A nanobody against acyl-ACP thioesterase

The starting design is a 113-residue nanobody that sits against the strands and adjoining loops of an acyl-ACP thioesterase from Eubacteriales. All structures and outcomes here are model predictions, not experimental results.

Target: MVSHGIKNKNTMIQAEVRNMGVPVFTAEHTKGVCQIMFEISDEMTNSDGRMSIGSLARQMQRITEIHFDQEAGLTGEELLAKGMSWVISWTNIELERLPTKGEKVILRIWPGKNKVNLYSRIYAMYTEAGEPLMATSSLFLLMDQNTRTVAAQPEEMKIMNPVIIAGEPNLPKLQQKFPKEYRNQLLRTVSTEEIDYNGHLNNSRYLDWTEALMDEDFYAEHKPKNIWVQYAKELREGENVKLQYVWEEDVMYLRGVHNGENSFLVKMMF

Starting nanobody: QVQLVESGGGLVQPGRSLRLSCAASGYTLSNYILAWYRQAPGKQRELVASIDGAGFTKYADSVKGRFTISRDNGKNTVYLQMNSLKPEDTAVYYCNVFARGYWGQGTQVTVSS

Structure prediction before any mutation:
């Protein structure tokens, strides 16, 4: 991953960013708002030419990293060296439609309404022509690596809450109701290729796993409207995960279970 | 119950201005993508303008430079300032909250000599 330096309080700075093999036209950061523009490539799409949910999540990770590095004044690596890391608690993705191969899109991120040591972020995605495609809210926190608890913002880090536009997250309550029984199960082992630089499974892979469970004909005929993801415990290379899932009407529920505990939960509505 | 109520439409001469308002009740608009659409007789509904929670705006080519979308979160309201109106702008105008299925009933704008 390669990035140019981005630093701005009151002016727009264009930077070139390369992430996951995808060219980026521009990255701009102004007063807590960051945006990127990119074209949907073959590598980002499933067999029907629509952007995969996993690819969407990876682009959201990319813009989030740029945004956090700029807003915090510290990179994720610098935070890790201090015994801390950014972690995501949940995300709620609302879709009008997924873009298709060859479309140019604008993806944006800005802070939502925050509480002490909790960092809400709002996303929006548009076609180049301005058609709204997606709105997302996510909650992040800073984790102390030694205690595995929420950490306070270190003094070296810039204040992450200088939001000009305050708003509520457009997501449901944190606690979603999930079924107690799951009729289907698949065992999966975390592979080396799925590990990110911090030694844990890249959590965008949860959505790749979710999409891989879809019936191909059903998925081709239906579009996801809402995706809720809850992140509980990180997974490491070689760990075995039970993917337990069930359909109830137009809703798919999935949980990843490791050592008897939930690692993640996904609710996908069509 | 969520209600979106458009107002400010009417009959105006070409070259004049109108300001449309959409007030929401039962729902807080902040951080949602808000949009104005219009539908002329015999045509499909088309996007006119959109604005997100951070103030990013997009406009249809036919209205760029003449129309301005804005929002006032304190009043829970989205606006469309329409300047230099043309007969081609004649339509019913609707406000919309992205992906939530919330639409107003519309307000008629007629531009005619």
């Amino acid at each position: 991953m390669v990035s140019h330096g981005i630093k701005n309080k009151n002016t727009m700075i264009q930077a070139e960013v390369r992430n996951m093999g995808v060219p980026v036209f521009t990255a701009e950061h102004t007063k807590g708002v960051c945006q990127i523009m990119f074209e949907i490539s073959d590598e980002m799409t499933n067999s029907d030419g629509r952007m995969s949910i996993g690819s969407l999540a990876r682009q959201m990770q990319r813009i989030t990293e740029i945004h956090f590095d700029q807003e915090a004044g510290l990179t994720g690596e610098e935070l890790l060296a201090k015994g801390m890391s950014w972690v995501i608690s949940w995300t709620n993705i609302e879709l009008e439609r997924l873009p298709t191969k060859g479309e140019k899109v604008i993806l944006r991120i800005w802070p939502g309404k925050n509480k002490v040591n909790l960092y809400s972020r709002i996303y929006a995605m548009y076609t180049e022509a301005g058609e709204p495609l997606m709105a997302t809210s996510s909650l992040f926190l800073l984790m102390d690596q030694n205690t595995r608890t929420v950490a306070a913002q270190p003094e070296e880090m810039k204040i992450m809450n200088p939001v000009i536009i305050a708003g509520e997250p457009n997501l449901p309550k944190l606690q979603q109701k999930f079924p107690k029984e799951y009729r289907n199960q698949l065992l999966r082992t975390v592979s080396t290729e799925e590990i990110d630089y911090n030694g844990h499974l890249n959590n965008s892979r949860y959505l790749d796993w979710t999409e891989a469970l879809m019936d191909e004909d059903f998925y081709a005929e239906h579009k996801p409207k809402n995706i809720w993801v809850q992140y509980a415990k990180e997974l490491r290379e070689g760990e075995n995960v039970k993917l337990q899932y069930v359909w109830e009407e137009d809703v798919m529920y999935l949980r990843g279970v490791h050592n008897g505990e939930n690692s993640f939960l996904v609710k996908m509505m069509f | 119950q969520v209600q979106l109520v458009e107002s400010g439409g009417g009959l105006v001469q070409p070259g004049r201005s109108l300001r449309l308002s959409c007030a929401a009740s039962g729902y807080t608009l902040s951080n949602y993508i808000l949009a104005w659409y219009r539908q002329a007789p015999g045509k499909q509904r088309e996007l006119v303008a959109s604005i997100d929670g951070a103030g990013f705006t997009k406009y249809a080519d036919s209205v760029k430079g003449r129309f301005t979308i804005s929002r006032d979160n304190g009043k829970n309201t989205v606006y469309l300032q329409m300047n230099s109106l043309k007969p081609e702008d004649t339509a019913v105008y609707y406000c919309n909250v992205f992906a939530r299925g919330y639409w107003g009933q519309g307000t008629q704008v007629t531009v005619s000599s």

Numbering is sequential along each chain, not by an antibody scheme. In CDR2, Asp52 forms a salt bridge with target Arg108 and a hydrogen bond with Tyr126, Phe56 lies against the same pair, and Ala54 rests on target Trp110. In CDR1, Asn31 hydrogen-bonds to that tryptophan. In CDR3, Phe98 covers target Glu96 and Pro132 through Ala135, while Arg100 pairs with target Glu94. Each variant is made from the template, the best design so far.

Against the target, G53Y + K58N + R100N makes for a worse predicted binder. Tyr53 reaches target Trp110, Ile122 and Pro169, but the two asparagines give up a hydrogen bond to the target's Glu128 backbone and the salt bridge to Glu94. These losses may outweigh the new packing, though the mutations cannot be judged separately.

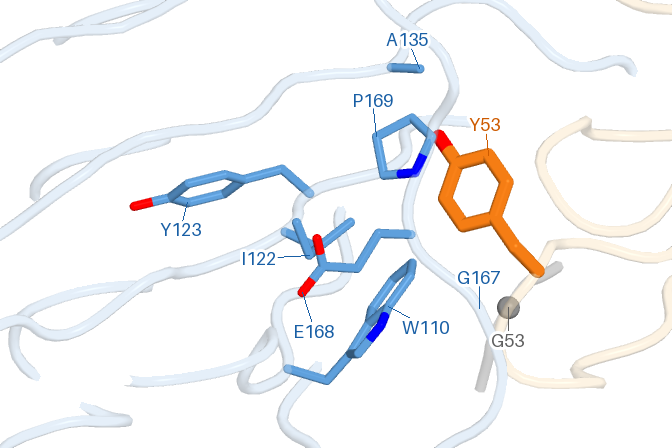
G53Y near target Trp110, Ile122 and Pro169, with the old residue in gray, the new in orange and the target in blue. Only one of the repeated predictions is pictured each time, with dashes for its possible hydrogen bonds; the text goes by what most predictions agree on, which may be fewer bonds.

Next is D52E + G53D + F56E, predicted to bind far more loosely than the template. The model cannot place it reliably. Lengthening Asp52 and replacing the Phe56 ring plausibly spoil the fit around target Arg108 and Tyr126, and three clustered carboxylates would be costly to bury.

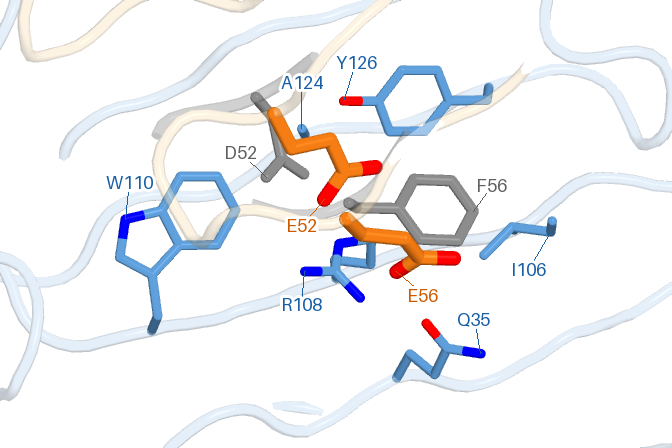
D52E and F56E, laid onto the template's pose, near target Arg108, Trp110 and Tyr126.

With Y32L, predicted binding is essentially untouched, and the template stays. Tyr32 in CDR1 has no stable partner, while leucine leans on target Asn170, a contact that apparently adds little.

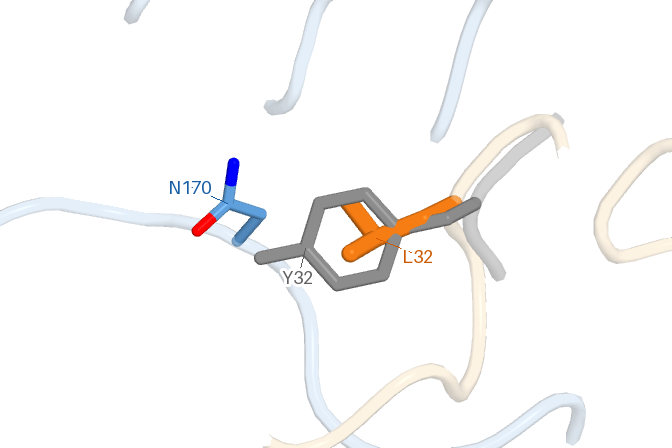
Y32L beside target Asn170.

N31M + D52L + A54W makes for a far worse binder in the model, with no dependable placement. Leucine cannot reproduce the polar bonds of Asp52 to target Arg108 and Tyr126, and tryptophan may be too large for the alanine's place against target Trp110. Methionine also removes the Asn31 amide, so the cause is not isolated.

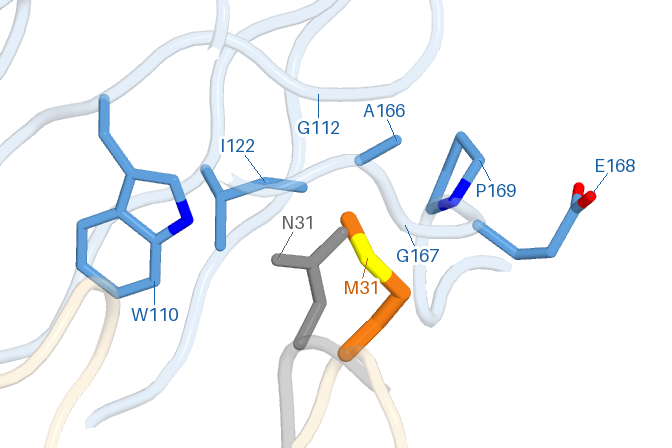
N31M, laid onto the template's pose, near target Trp110, Ile122 and Gly167.

With A54Q alone, binding would probably be severely compromised. The alanine fits against target Trp110, whereas the glutamine variant finds no convincing pose. This suggests limited room for a long side chain.

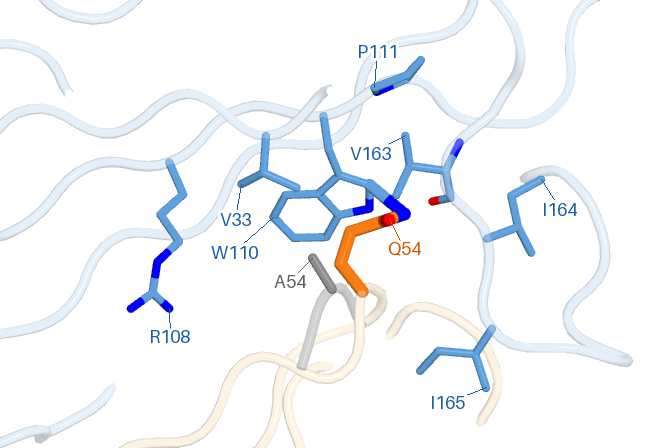
A54Q near target Val33, Arg108 and Trp110.

A54T makes for a better predicted binder and becomes the template. Threonine keeps the contact with target Trp110, adds Val33 and hydrogen-bonds to Arg108. Its methyl and hydroxyl seem to suit a small site that is partly nonpolar and partly polar.

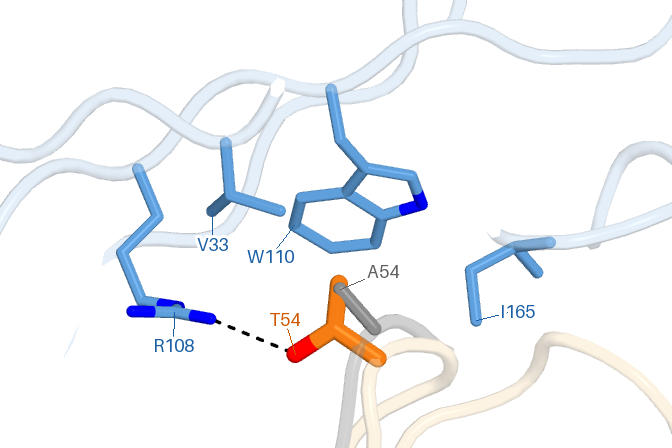
A54T among target Val33, Arg108, Trp110 and Ile165.

The N31K variant is expected to bind far more loosely than the new template. In this template, Asn31 lies against target Gly167 and Pro169 and hydrogen-bonds to the Gly167 backbone. Lysine keeps the packing but loses the bond, perhaps leaving its charge poorly satisfied.

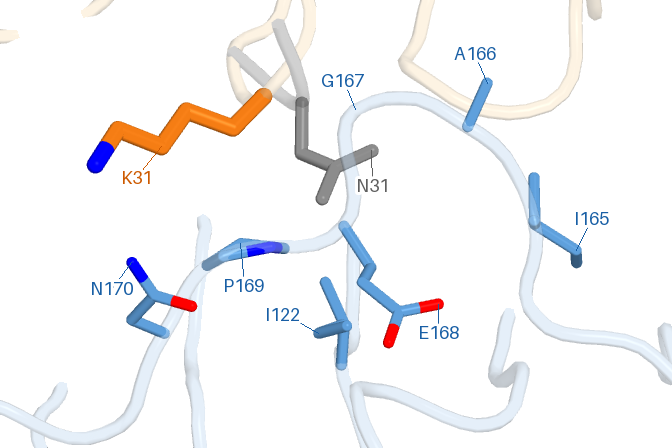
N31K beside target Gly167, Glu168 and Pro169.

With T54V, predicted binding is badly compromised, and no reliable pose emerges. Valine has nearly the shape of threonine but cannot hydrogen-bond to target Arg108. Since alanine is tolerated, a branched side chain may pay off here only when it brings the hydroxyl.

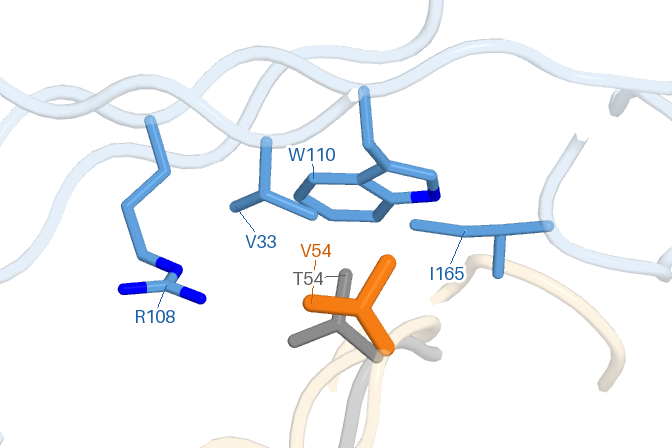
T54V near target Val33, Arg108 and Trp110.

G53W + T54N + F98L makes for a far worse modelled binder. It adds bulk in CDR2, replaces the threonine at target Arg108 and removes the CDR3 ring that covers target Pro132 through Ala135. Without a trustworthy pose, the damage cannot be assigned to any one change.

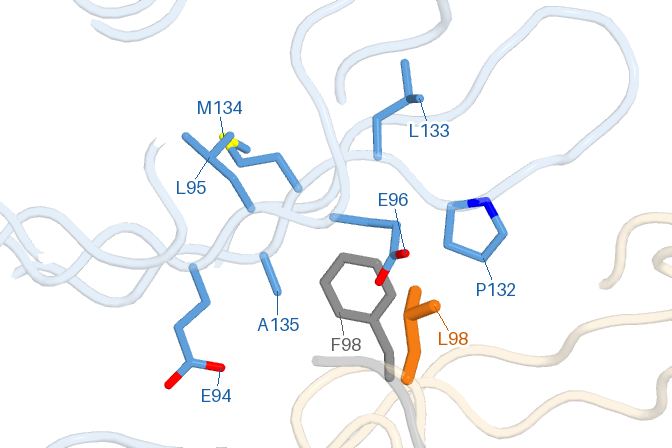
F98L, laid onto the template's pose, near target Glu96, Pro132 and Met134.

In CDR3, F98R + A99R + R100H is computed to bind far more loosely than the template, and its placement is uncertain. Arginines might seem a match for target Glu94 and Glu96, but they apparently cannot make up for removing the Phe98 ring and the salt-bridging Arg100.

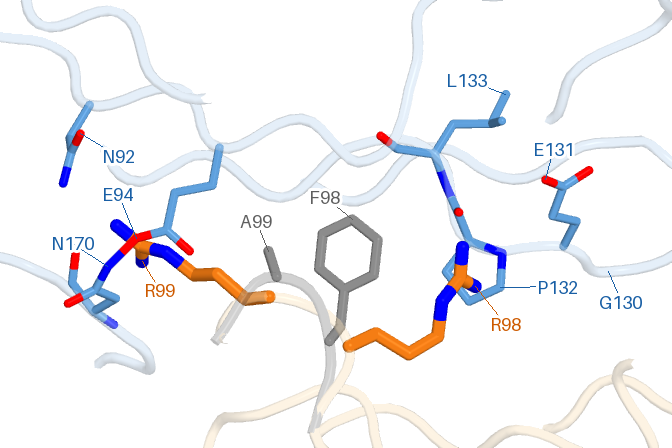
F98R and A99R, laid onto the template's pose, near target Glu94, Glu131 and Pro132.

With K58Y, predicted binding is greatly improved, and the mutation joins A54T in the template. The CDR2 lysine touches target Gly130 and hydrogen-bonds to the Glu128 backbone. Tyrosine instead lies along target Ala129, Gly130 and Glu131, with a hydrogen bond to Glu131. A flat ring probably suits the backbone exposed by this small-residue stretch. Nearby, binder Ser50 and Phe56 gain contacts with target Pro132 and Gly130, respectively.

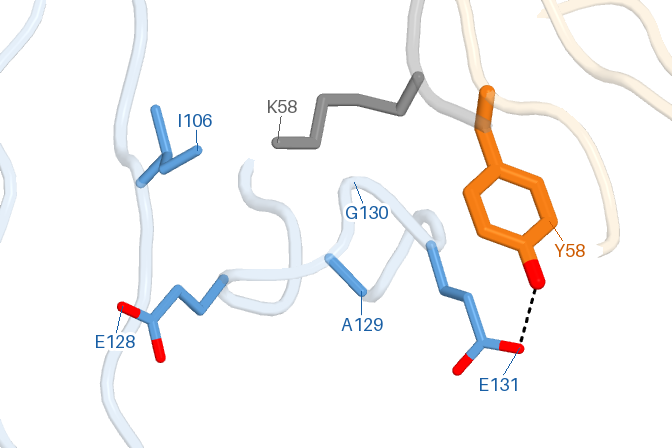
K58Y beside target Glu128, Ala129, Gly130 and Glu131.

G55V makes for a worse predicted binder. Neither residue steadily touches the target, yet binder Asn31 loses the hydrogen bond it makes to target Trp110 in this template, and binder Tyr32 leaves target Asn170. Glycine may permit a CDR2 turn that valine strains, shifting how the nanobody sits.

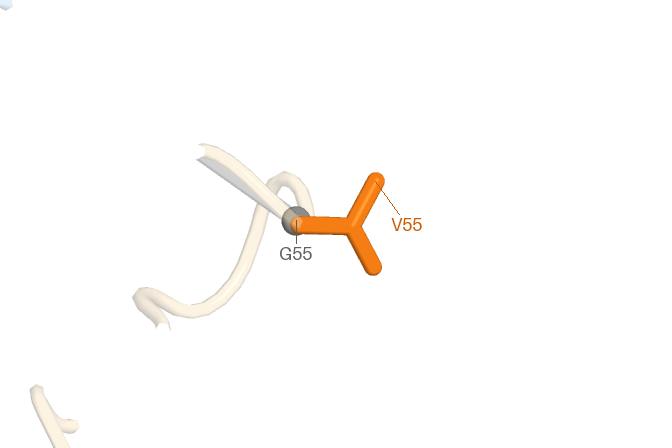
G55V, with no target residue close enough to draw.

Next is F56L, predicted to bind far more loosely than the template. Leucine still meets target Arg108 and Tyr126 but no longer reaches Gly130. That small change hardly explains the drop, and a likely further cost is losing an aromatic face against the arginine and tyrosine.

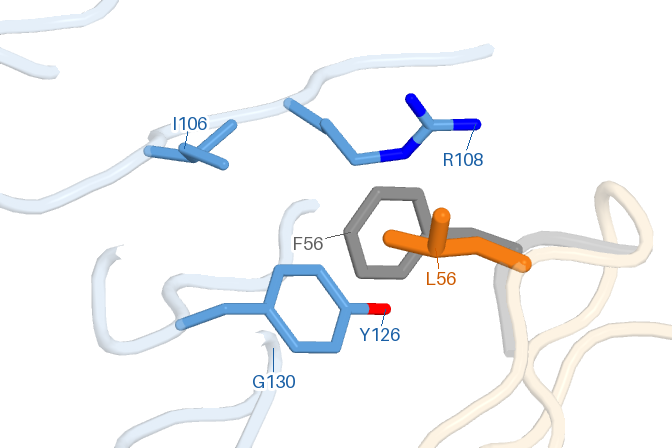
F56L among target Ile106, Arg108, Tyr126 and Gly130.

With T28E + S30Y + N31M, binding would probably be about the same, and the template stays. CDR1 gives up hydrogen bonds to target Asn170, Glu168 and Trp110. In exchange, Glu28 forms a salt bridge with target Lys113, while Tyr30 grazes target Trp110 and Met31 stays on target Ile122. Gains and losses appear to cancel.

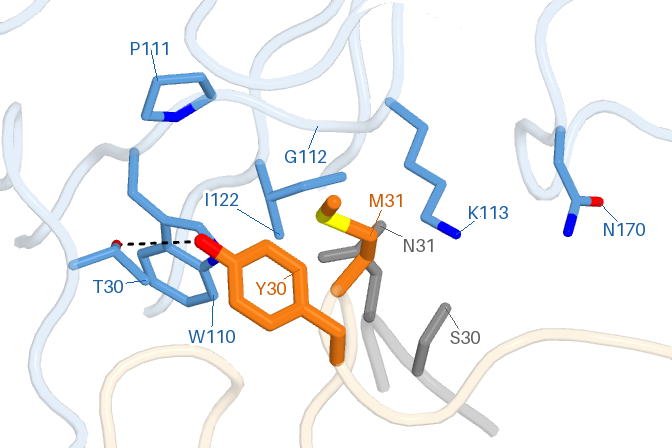
N31M and S30Y near target Trp110, Lys113 and Ile122.

L29I + Y32R + A99L makes for a better predicted binder, and all three mutations enter the template. Position 32 trades contact with target Asn170 for a salt bridge to Glu94. Where Ala99 touches only target Glu94, leucine also reaches Leu95, Glu96 and Met134. Position 29 has no steady contact before or after, and binder Ile33 and Phe98 lose some packing. The new charge pair and the leucine's wider reach are both plausible contributors, but neither is tested alone.

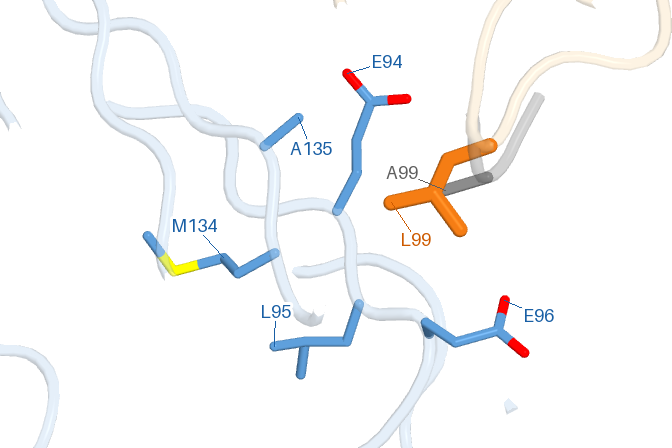
A99L against target Glu94, Leu95, Glu96 and Met134.

The T54G variant is expected to bind far more loosely than this template. Glycine still hydrogen-bonds to target Arg108, through its backbone, but the packing against Val33, Trp110 and Ile164 disappears. A hydrogen bond seems insufficient without a side chain to fill the site.

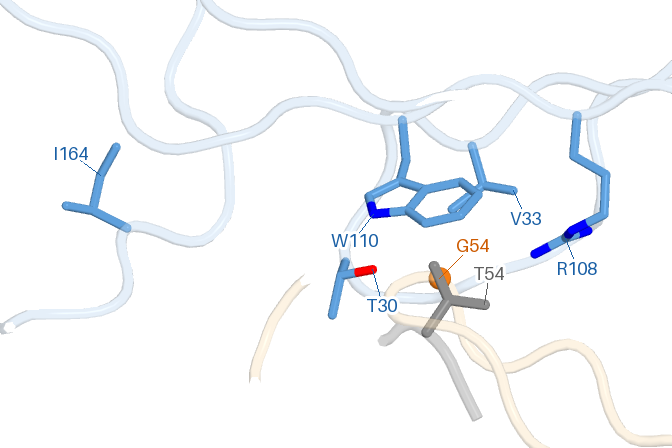
T54G near target Val33, Arg108, Trp110 and Ile164.

With T28K + N31R + G53L, predicted binding is severely compromised. Lys28 and Arg31 both form salt bridges with target Glu168, and Leu53 meets target Trp110 and Ile122. Lost are the backbone bond from position 28 to target Asn170, the packing of position 31 against target Ile122 and Pro169, and the contact of binder Asp52 with target Trp110. The contacts do not clearly explain so large a drop, though leucine may crowd the neighboring aspartate.

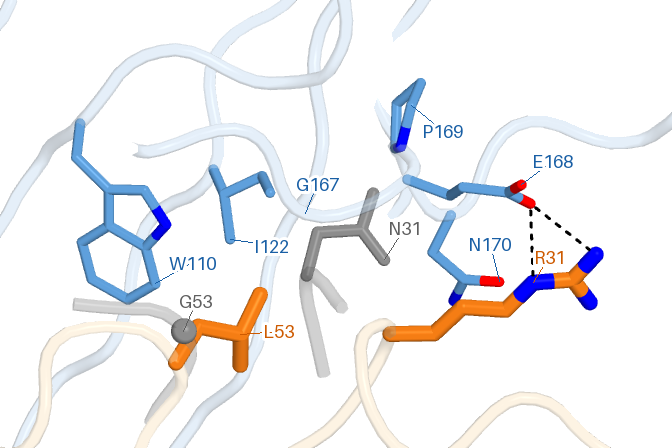
N31R and G53L near target Trp110, Ile122 and Glu168.

The best design overall carries L29I + Y32R + A54T + K58Y + A99L. It is predicted to bind far better than the start, and its interface is modelled with confidence.

Final nanobody: QVQLVESGGGLVQPGRSLRLSCAASGYTISNRILAWYRQAPGKQRELVASIDGTGFTYYADSVKGRFTISRDNGKNTVYLQMNSLKPEDTAVYYCNVFLRGYWGQGTQVTVSS

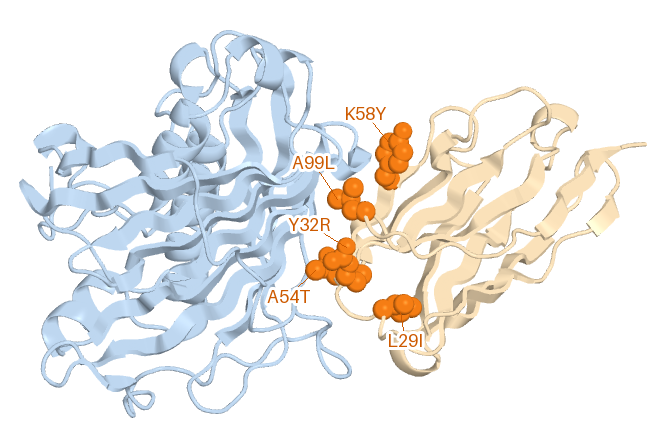
The final complex, with the target in pale blue, the nanobody in pale orange and the side chains that differ from the start as orange spheres.

The predictions favor a binder anchored by CDR2 around target Arg108, Trp110 and Tyr126. Single mutations support a small, hydroxyl-bearing threonine at binder position 54, glycine at 55, an aromatic ring at 56 and tyrosine at 58, lying along target Gly130 and Glu131. Binder Asp52 supplies the salt bridge to target Arg108, and binder Phe98 covers target Glu96 and Pro132. Both look worth keeping, though they are changed only in combinations. With the same caution, the predictions favor arginines at binder positions 32 and 100 facing target Glu94, with leucine at 99 alongside.

They disfavor a long, absent or branched nonpolar side chain at 54, lysine at 31 and a cluster of acids in CDR2. Every variant that replaces binder Gly53 also fares worse, always alongside other mutations. CDR1 accepts some substitutions, but extra salt bridges there do not by themselves ensure better predicted binding.